Client: The target is RelE, an addiction module toxin from Enterococcus: MGNSLYSLSIAAQVERDLKEITFYLTELGMYQTNVDQLVNNIFDGLDQLQTHPLSGSPLANKTIIPTEIRYLIIDEYLIFYEVVERAVNVYRILSSKQDFINILKLN

My starting nanobody is: QLQLVESGGGLVQAGGSMRLSCAASGFSSNSAVGWHRQAPGKQRELVAKIVRILTHYDDSVKGRFTISRDNTKNTVYLQMNSLKVEDTAVYYCAATRFRGSNQDKYWGQGTQVTVSS

A model of the two together, with the target as the first chain:
């Protein structure tokens, strides 16, 4: 990794996304230990982007509008981010079952 | 090696404020750290927890308590404002360490918070 970590910039909407996800899963009856494990897996994934920023997939293959957004898959969730210089800008965390192309306004 | 040490408890008048500290030696920023409390004759209940940017509060303390974390000091804080007599309890710092799919729970010794009218 060459002694240089990418900085991690997390948009305020990501906190709201995580609160919605954890609330939803709890209301569906998921045990808190499993919800906690999912949250940990998500943050482990974010940390891994600081050393391997291109490990996610390009979103451009799924849209007609050009985009530099990439996504990392953690369980049924997608972490949407962009690499700009030495920063990983994390924009959203959405379910793979949501209409994320529309939500991200890439249609 | 992993250690949770609480401080900041004591006696405070209703309506007052108090800040609890939890030195979380050996825990990474990925650890979930929280505060629980136990009043006499009641079960220990979650008050607040923090994992990175994600925070959660019990409904009874929302708007009055704020949990925060200083990663440079490996310390988690609980700022308690507008204290009520029913907030009187022993407050425990707790942390969860994740090892793959395993979760190990650790507890501090507790600190007494007494809110007088």

Where does it sit?

Consultant: On a mostly helical face, where the target's nonpolar Leu18, Val39 and Phe43 lie among polar residues such as Thr33, Gln37 and Asn40 and the acidic Asp36, Asp44 and Asp47. The binder reaches it mainly through CDR2 and CDR3. Numbering runs sequentially along each chain, without an antibody scheme. All structures here are predicted, and the outcomes are computed from them rather than measured. Each mutant is compared with the incumbent, the best design so far.

Client: How do V51A, L54I, T55Y and F98Y fare together?

Consultant: The mutant ranks far lower. In the starting binder, Val51 and Leu54 of CDR2 rest on target Val39, Thr55 grazes target Lys19, and Phe98 of CDR3 lies against target Asp36, Gln37 and Asn40. With both loops altered, the binder cannot be placed reliably, and this mutant alone cannot apportion the blame.

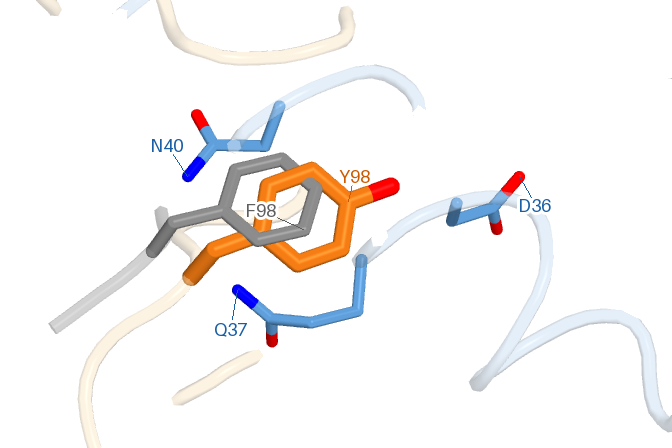
F98Y overlaid on the earlier pose, with the old side chain gray, the new one orange, and target Asp36, Gln37 and Asn40 blue. Each close-up shows one of several predicted models, with close polar atoms joined by dashes; the text goes by what most predictions agree on, which may be fewer bonds.

Client: What about L54G?

Consultant: It is predicted to be very harmful. Binder Leu54 nestles against target Leu18, Lys19 and Val39. Glycine has no side chain to cover that greasy patch, which probably explains why no dependable pose remains.

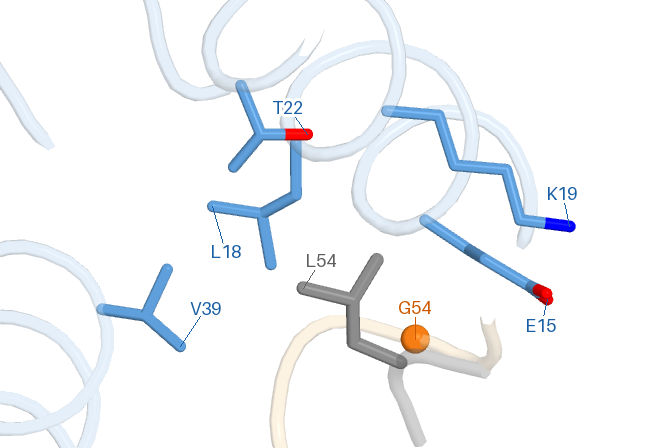
L54G on the earlier pose, beside target Leu18, Lys19 and Val39.

Client: And N30Q, F98H, G100N and Q103H?

Consultant: That mutant ranks lower. In CDR1, Gln30 gains a hydrogen bond to target Asp47. In CDR3, Asn100 bonds to target Asn40, whereas the Gly100 backbone bonds to target Gln37. But neither histidine keeps a stable contact, so the binder gives up Phe98's packing and Gln103's hydrogen bonds. The pose shifts, adding packing through binder Ile53 and Arg99 while separating binder Val51 from target Val39 and breaking binder Lys49's salt bridge to target Asp36. The losses apparently outweigh the gains.

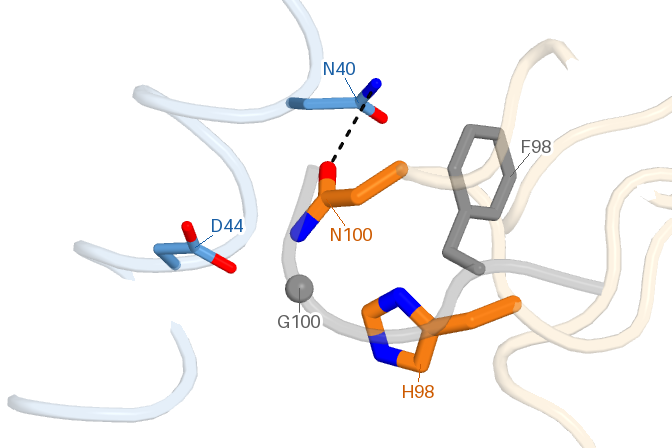
F98H and G100N near target Asn40 and Asp44, with the old binder laid onto the new pose.

Client: What does F98M do?

Consultant: The modelled interface deteriorates sharply. Methionine is hydrophobic, but its flexible chain may be a poor substitute for a flat ring lying across target Asp36, Gln37 and Asn40. The binder's placement becomes uncertain.

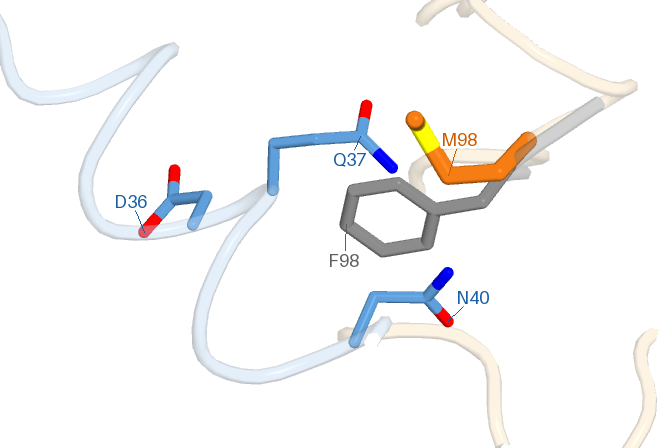
F98M on the earlier pose, with target Asp36, Gln37 and Asn40.

Client: And F98S at the same position?

Consultant: It underperforms badly in silico. Serine is small and polar, and presumably leaves bare the stretch of target helix that the ring covers. No convincing pose emerges, despite the potential hydrogen-bond partners there.

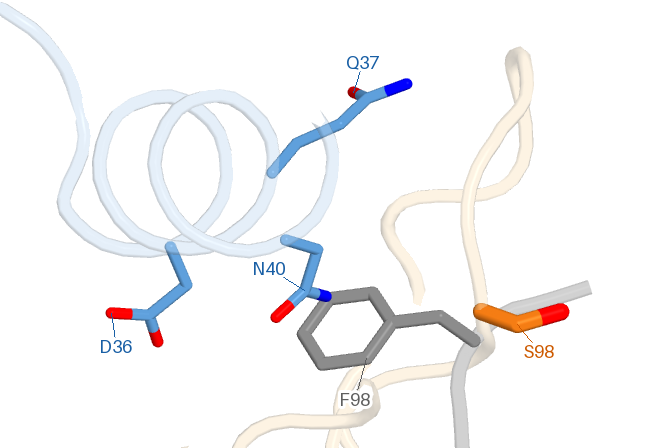
F98S beside target Asp36, Gln37 and Asn40.

Client: How does G100Y fare?

Consultant: It ranks far lower. Binder Gly100 reaches target Gln37 through its backbone, and with tyrosine there the complex is no longer well defined. The CDR3 loop may need the close approach or unusual backbone angles that glycine allows.

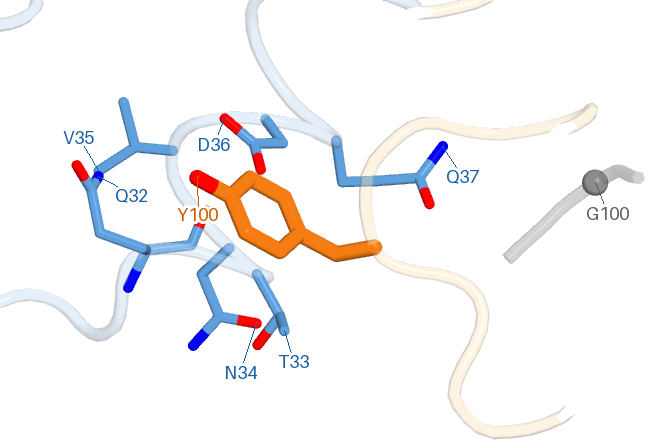
G100Y on the earlier pose, alongside target residues Gln32 through Gln37.

Client: What happens with K49T, I53R, L54E and T55E?

Consultant: Together they are predicted to be severely harmful. They remove the binder lysine that pairs with target Asp36, and put charges where binder Ile53 meets target Phe43 and binder Leu54 meets target Leu18 and Val39. Burying charge against nonpolar surface is costly, a plausible reason that no clear pose survives, though none of these CDR2 mutations is isolated.

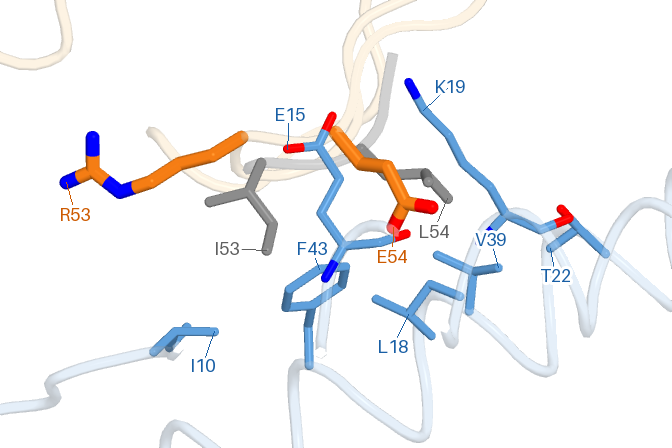
L54E and I53R on the earlier pose, near target Leu18, Lys19, Val39 and Phe43.

Client: What about F98Y by itself?

Consultant: It ranks far below the incumbent. Adding only a hydroxyl leaves the binder without a trustworthy pose, so an aromatic ring alone is insufficient. Perhaps the fit against target Asp36, Gln37 and Asn40 offers that hydroxyl neither room nor a well-placed partner.

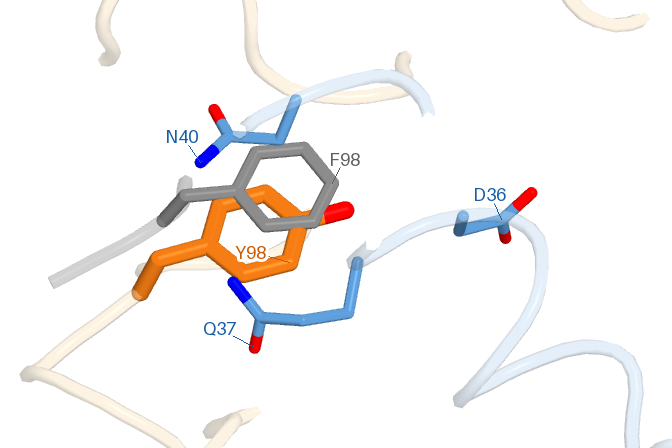
F98Y with target Asp36, Gln37 and Asn40.

Client: And N102S?

Consultant: This mutant ranks higher and becomes the incumbent. Both asparagine and serine at this CDR3 position merely brush target Gln37, so the contacts do not explain the gain.

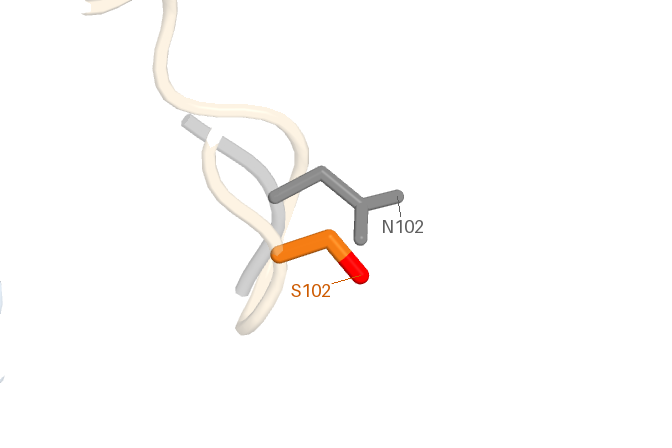
N102S, with no target residue close enough to draw.

Client: What does G100S do?

Consultant: The modelled interface deteriorates greatly. Even this small side chain, replacing the glycine that bonds to target Gln37, leaves the pose unresolved. Taken with the tyrosine result, that suggests backbone shape or very tight space matters here.

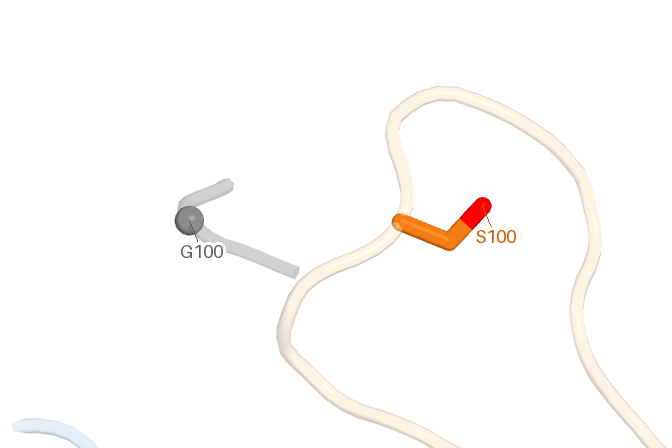
G100S on the earlier pose, with no target residue near enough to show.

Client: How about V51F?

Consultant: It underperforms heavily in silico. Binder Val51 sits against target Val39, and with phenylalanine no reliable arrangement is found. The larger ring may be hard to accommodate in this particular design.

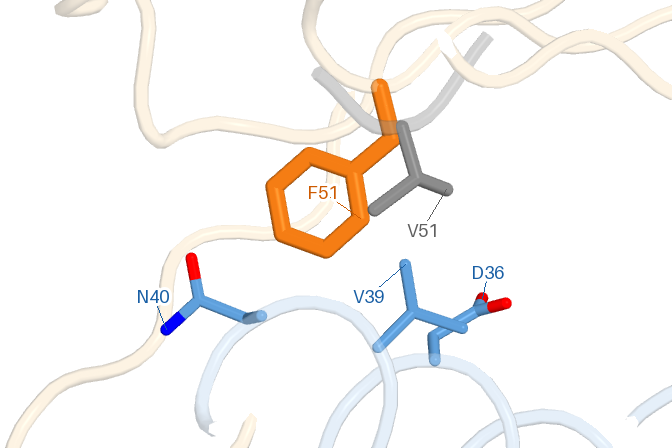
V51F on the earlier pose, facing target Asp36, Val39 and Asn40.

Client: And Q103N?

Consultant: It ranks lower. Binder Gln103 hydrogen-bonds to target Gln37 and the backbone of target Thr33. Asparagine, one carbon shorter, only skims them, and binder Gly100 also loses its bond to Gln37. In this loop, the amide seems to need the longer reach.

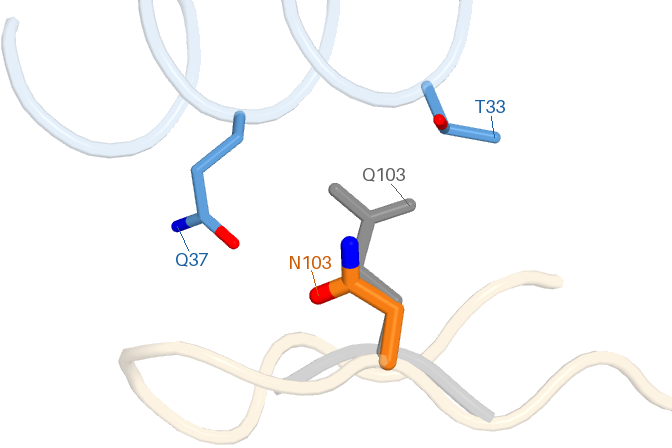
Q103N beside target Thr33 and Gln37.

Client: What comes of S101D?

Consultant: It is predicted to be harmful. Either side chain hardly meets target Gln37, but elsewhere binder Arg52 loses a hydrogen bond to target Asn40. A carboxylate in this part of CDR3 might be unwelcome near the acidic helix, although the local contacts show no direct cause.

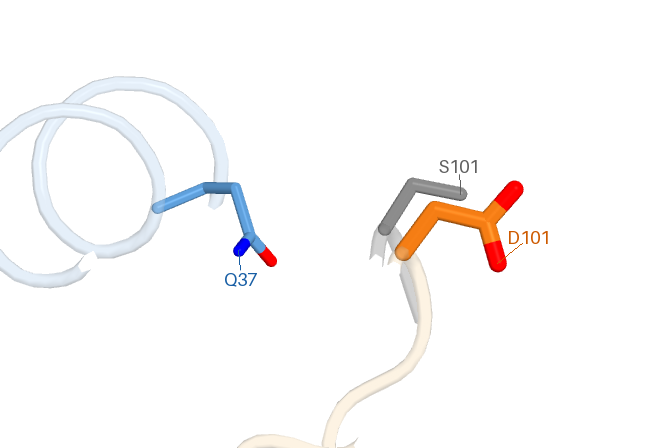
S101D near target Gln37.

Client: What about K105E?

Consultant: It outperforms the incumbent in silico and is carried forward with N102S. Neither lysine nor glutamate at this CDR3 position holds a lasting contact with the target here, leaving the gain unexplained. Added negative charge is evidently not always penalized.

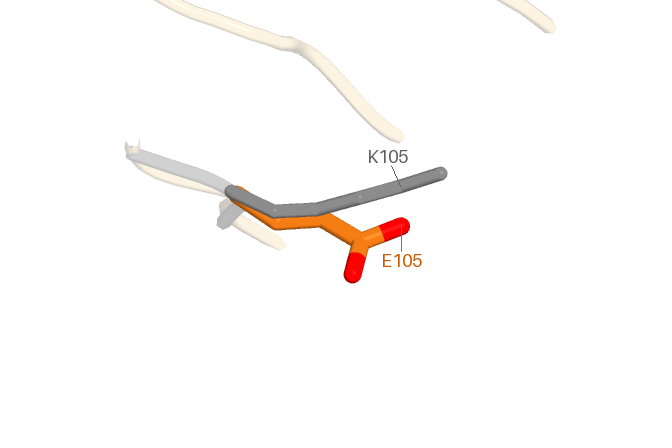
K105E, with no target residue within drawing distance.

Client: How do V33M, H56I, S101N and Q103N do together?

Consultant: The modelled interface improves, and all four join the incumbent. Binder Met33 in CDR1, like the valine it replaces, has no regular target partner. Ile56 in CDR2 now grazes target Lys19 and Thr22, and Asn101 loses serine's faint touch on target Gln37. Binder Asn103 keeps the bond to target Thr33's backbone, though both it and Gly100 let go of target Gln37. New packing appears from binder Ala32, Val51 and Thr96 onto target Asp36, Asn40 and Thr33, respectively, which may compensate. Since Q103N alone ranks lower in an earlier background, context seems to matter, and no single mutation earns the credit.

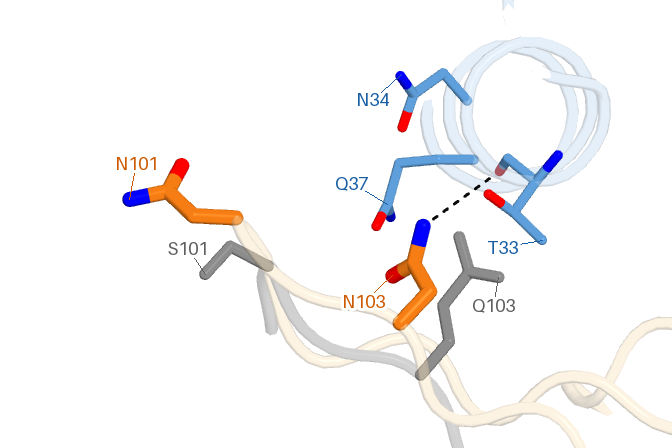
Q103N and S101N with target Thr33, Asn34 and Gln37.

Client: And V51F on this incumbent?

Consultant: Now it is predicted to be harmless, ranking about level, so valine stays. Binder Val51 touches target Asp36, Val39 and Asn40, while the ring trades Asp36 for Phe43. Binder Ile53 gains target Ile10 and Leu18, and binder Thr55's backbone bonds to target Glu15. In exchange, binder Ala32 and Lys49 stop packing against target Asp36, and binder Arg52 loses its bond to target Asn40. These changes seem to cancel, so tolerance for bulk here appears to depend on the surrounding sequence.

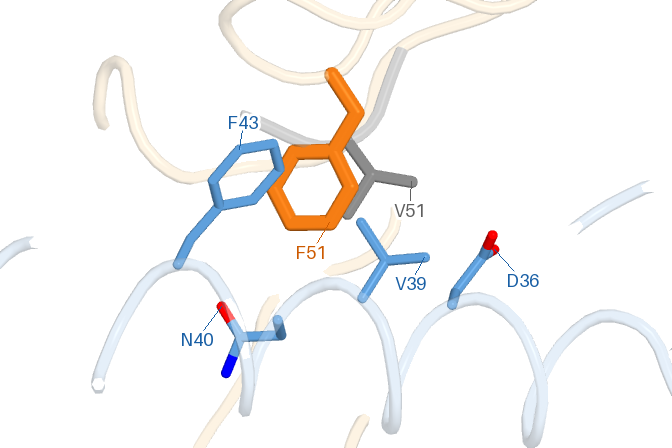
V51F among target Asp36, Val39, Asn40 and Phe43.

Client: What does A32K do?

Consultant: It ranks far lower. Binder Ala32 in CDR1 lies against target Asp36. Lysine could in principle form a salt bridge, but no credible pose results, probably because the space suits a methyl group better than a long chain.

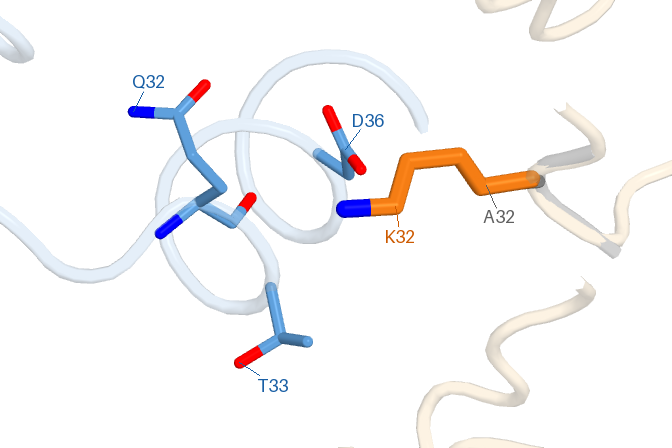
A32K on the earlier pose, near target Gln32, Thr33 and Asp36.

Client: Which design is best overall?

Consultant: The one carrying V33M, H56I, S101N, N102S, Q103N and K105E. It ranks far higher than the start, with a confidently predicted interface: QLQLVESGGGLVQAGGSMRLSCAASGFSSNSAMGWHRQAPGKQRELVAKIVRILTIYDDSVKGRFTISRDNTKNTVYLQMNSLKVEDTAVYYCAATRFRGNSNDEYWGQGTQVTVSS

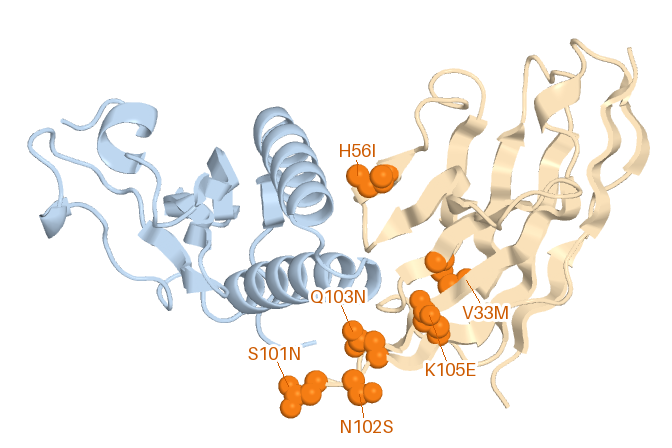
The whole final complex, with the target pale blue, the binder pale orange and the side chains that differ from the start as orange spheres.

Client: So what does this target want from a binder?

Consultant: The predictions favor a CDR2 that combines nonpolar side chains with positive charges. Binder Val51, Ile53 and Leu54 cover the patch around target Leu18, Val39 and Phe43. Binder Lys49 pairs with target Asp36, and binder Arg52 with target Asp44 and Asp47, though neither charge is tested alone.

In CDR3, they favor phenylalanine at 98, glycine at 100, and an amide at 103 that can reach the backbone of target Thr33. Binder Thr96 and Glu105 also rest against that threonine in the best design. Peripheral changes such as N102S and K105E are predicted to help without an evident new contact when introduced.

They argue against removing binder Leu54's side chain, loading the nonpolar part of CDR2 with charge, replacing Phe98 or Gly100 even conservatively, or placing aspartate at 101 or lysine at 32. Bulk at binder position 51 and a shorter amide at 103 are tolerated only in some backgrounds, so each needs judging within the design that carries it.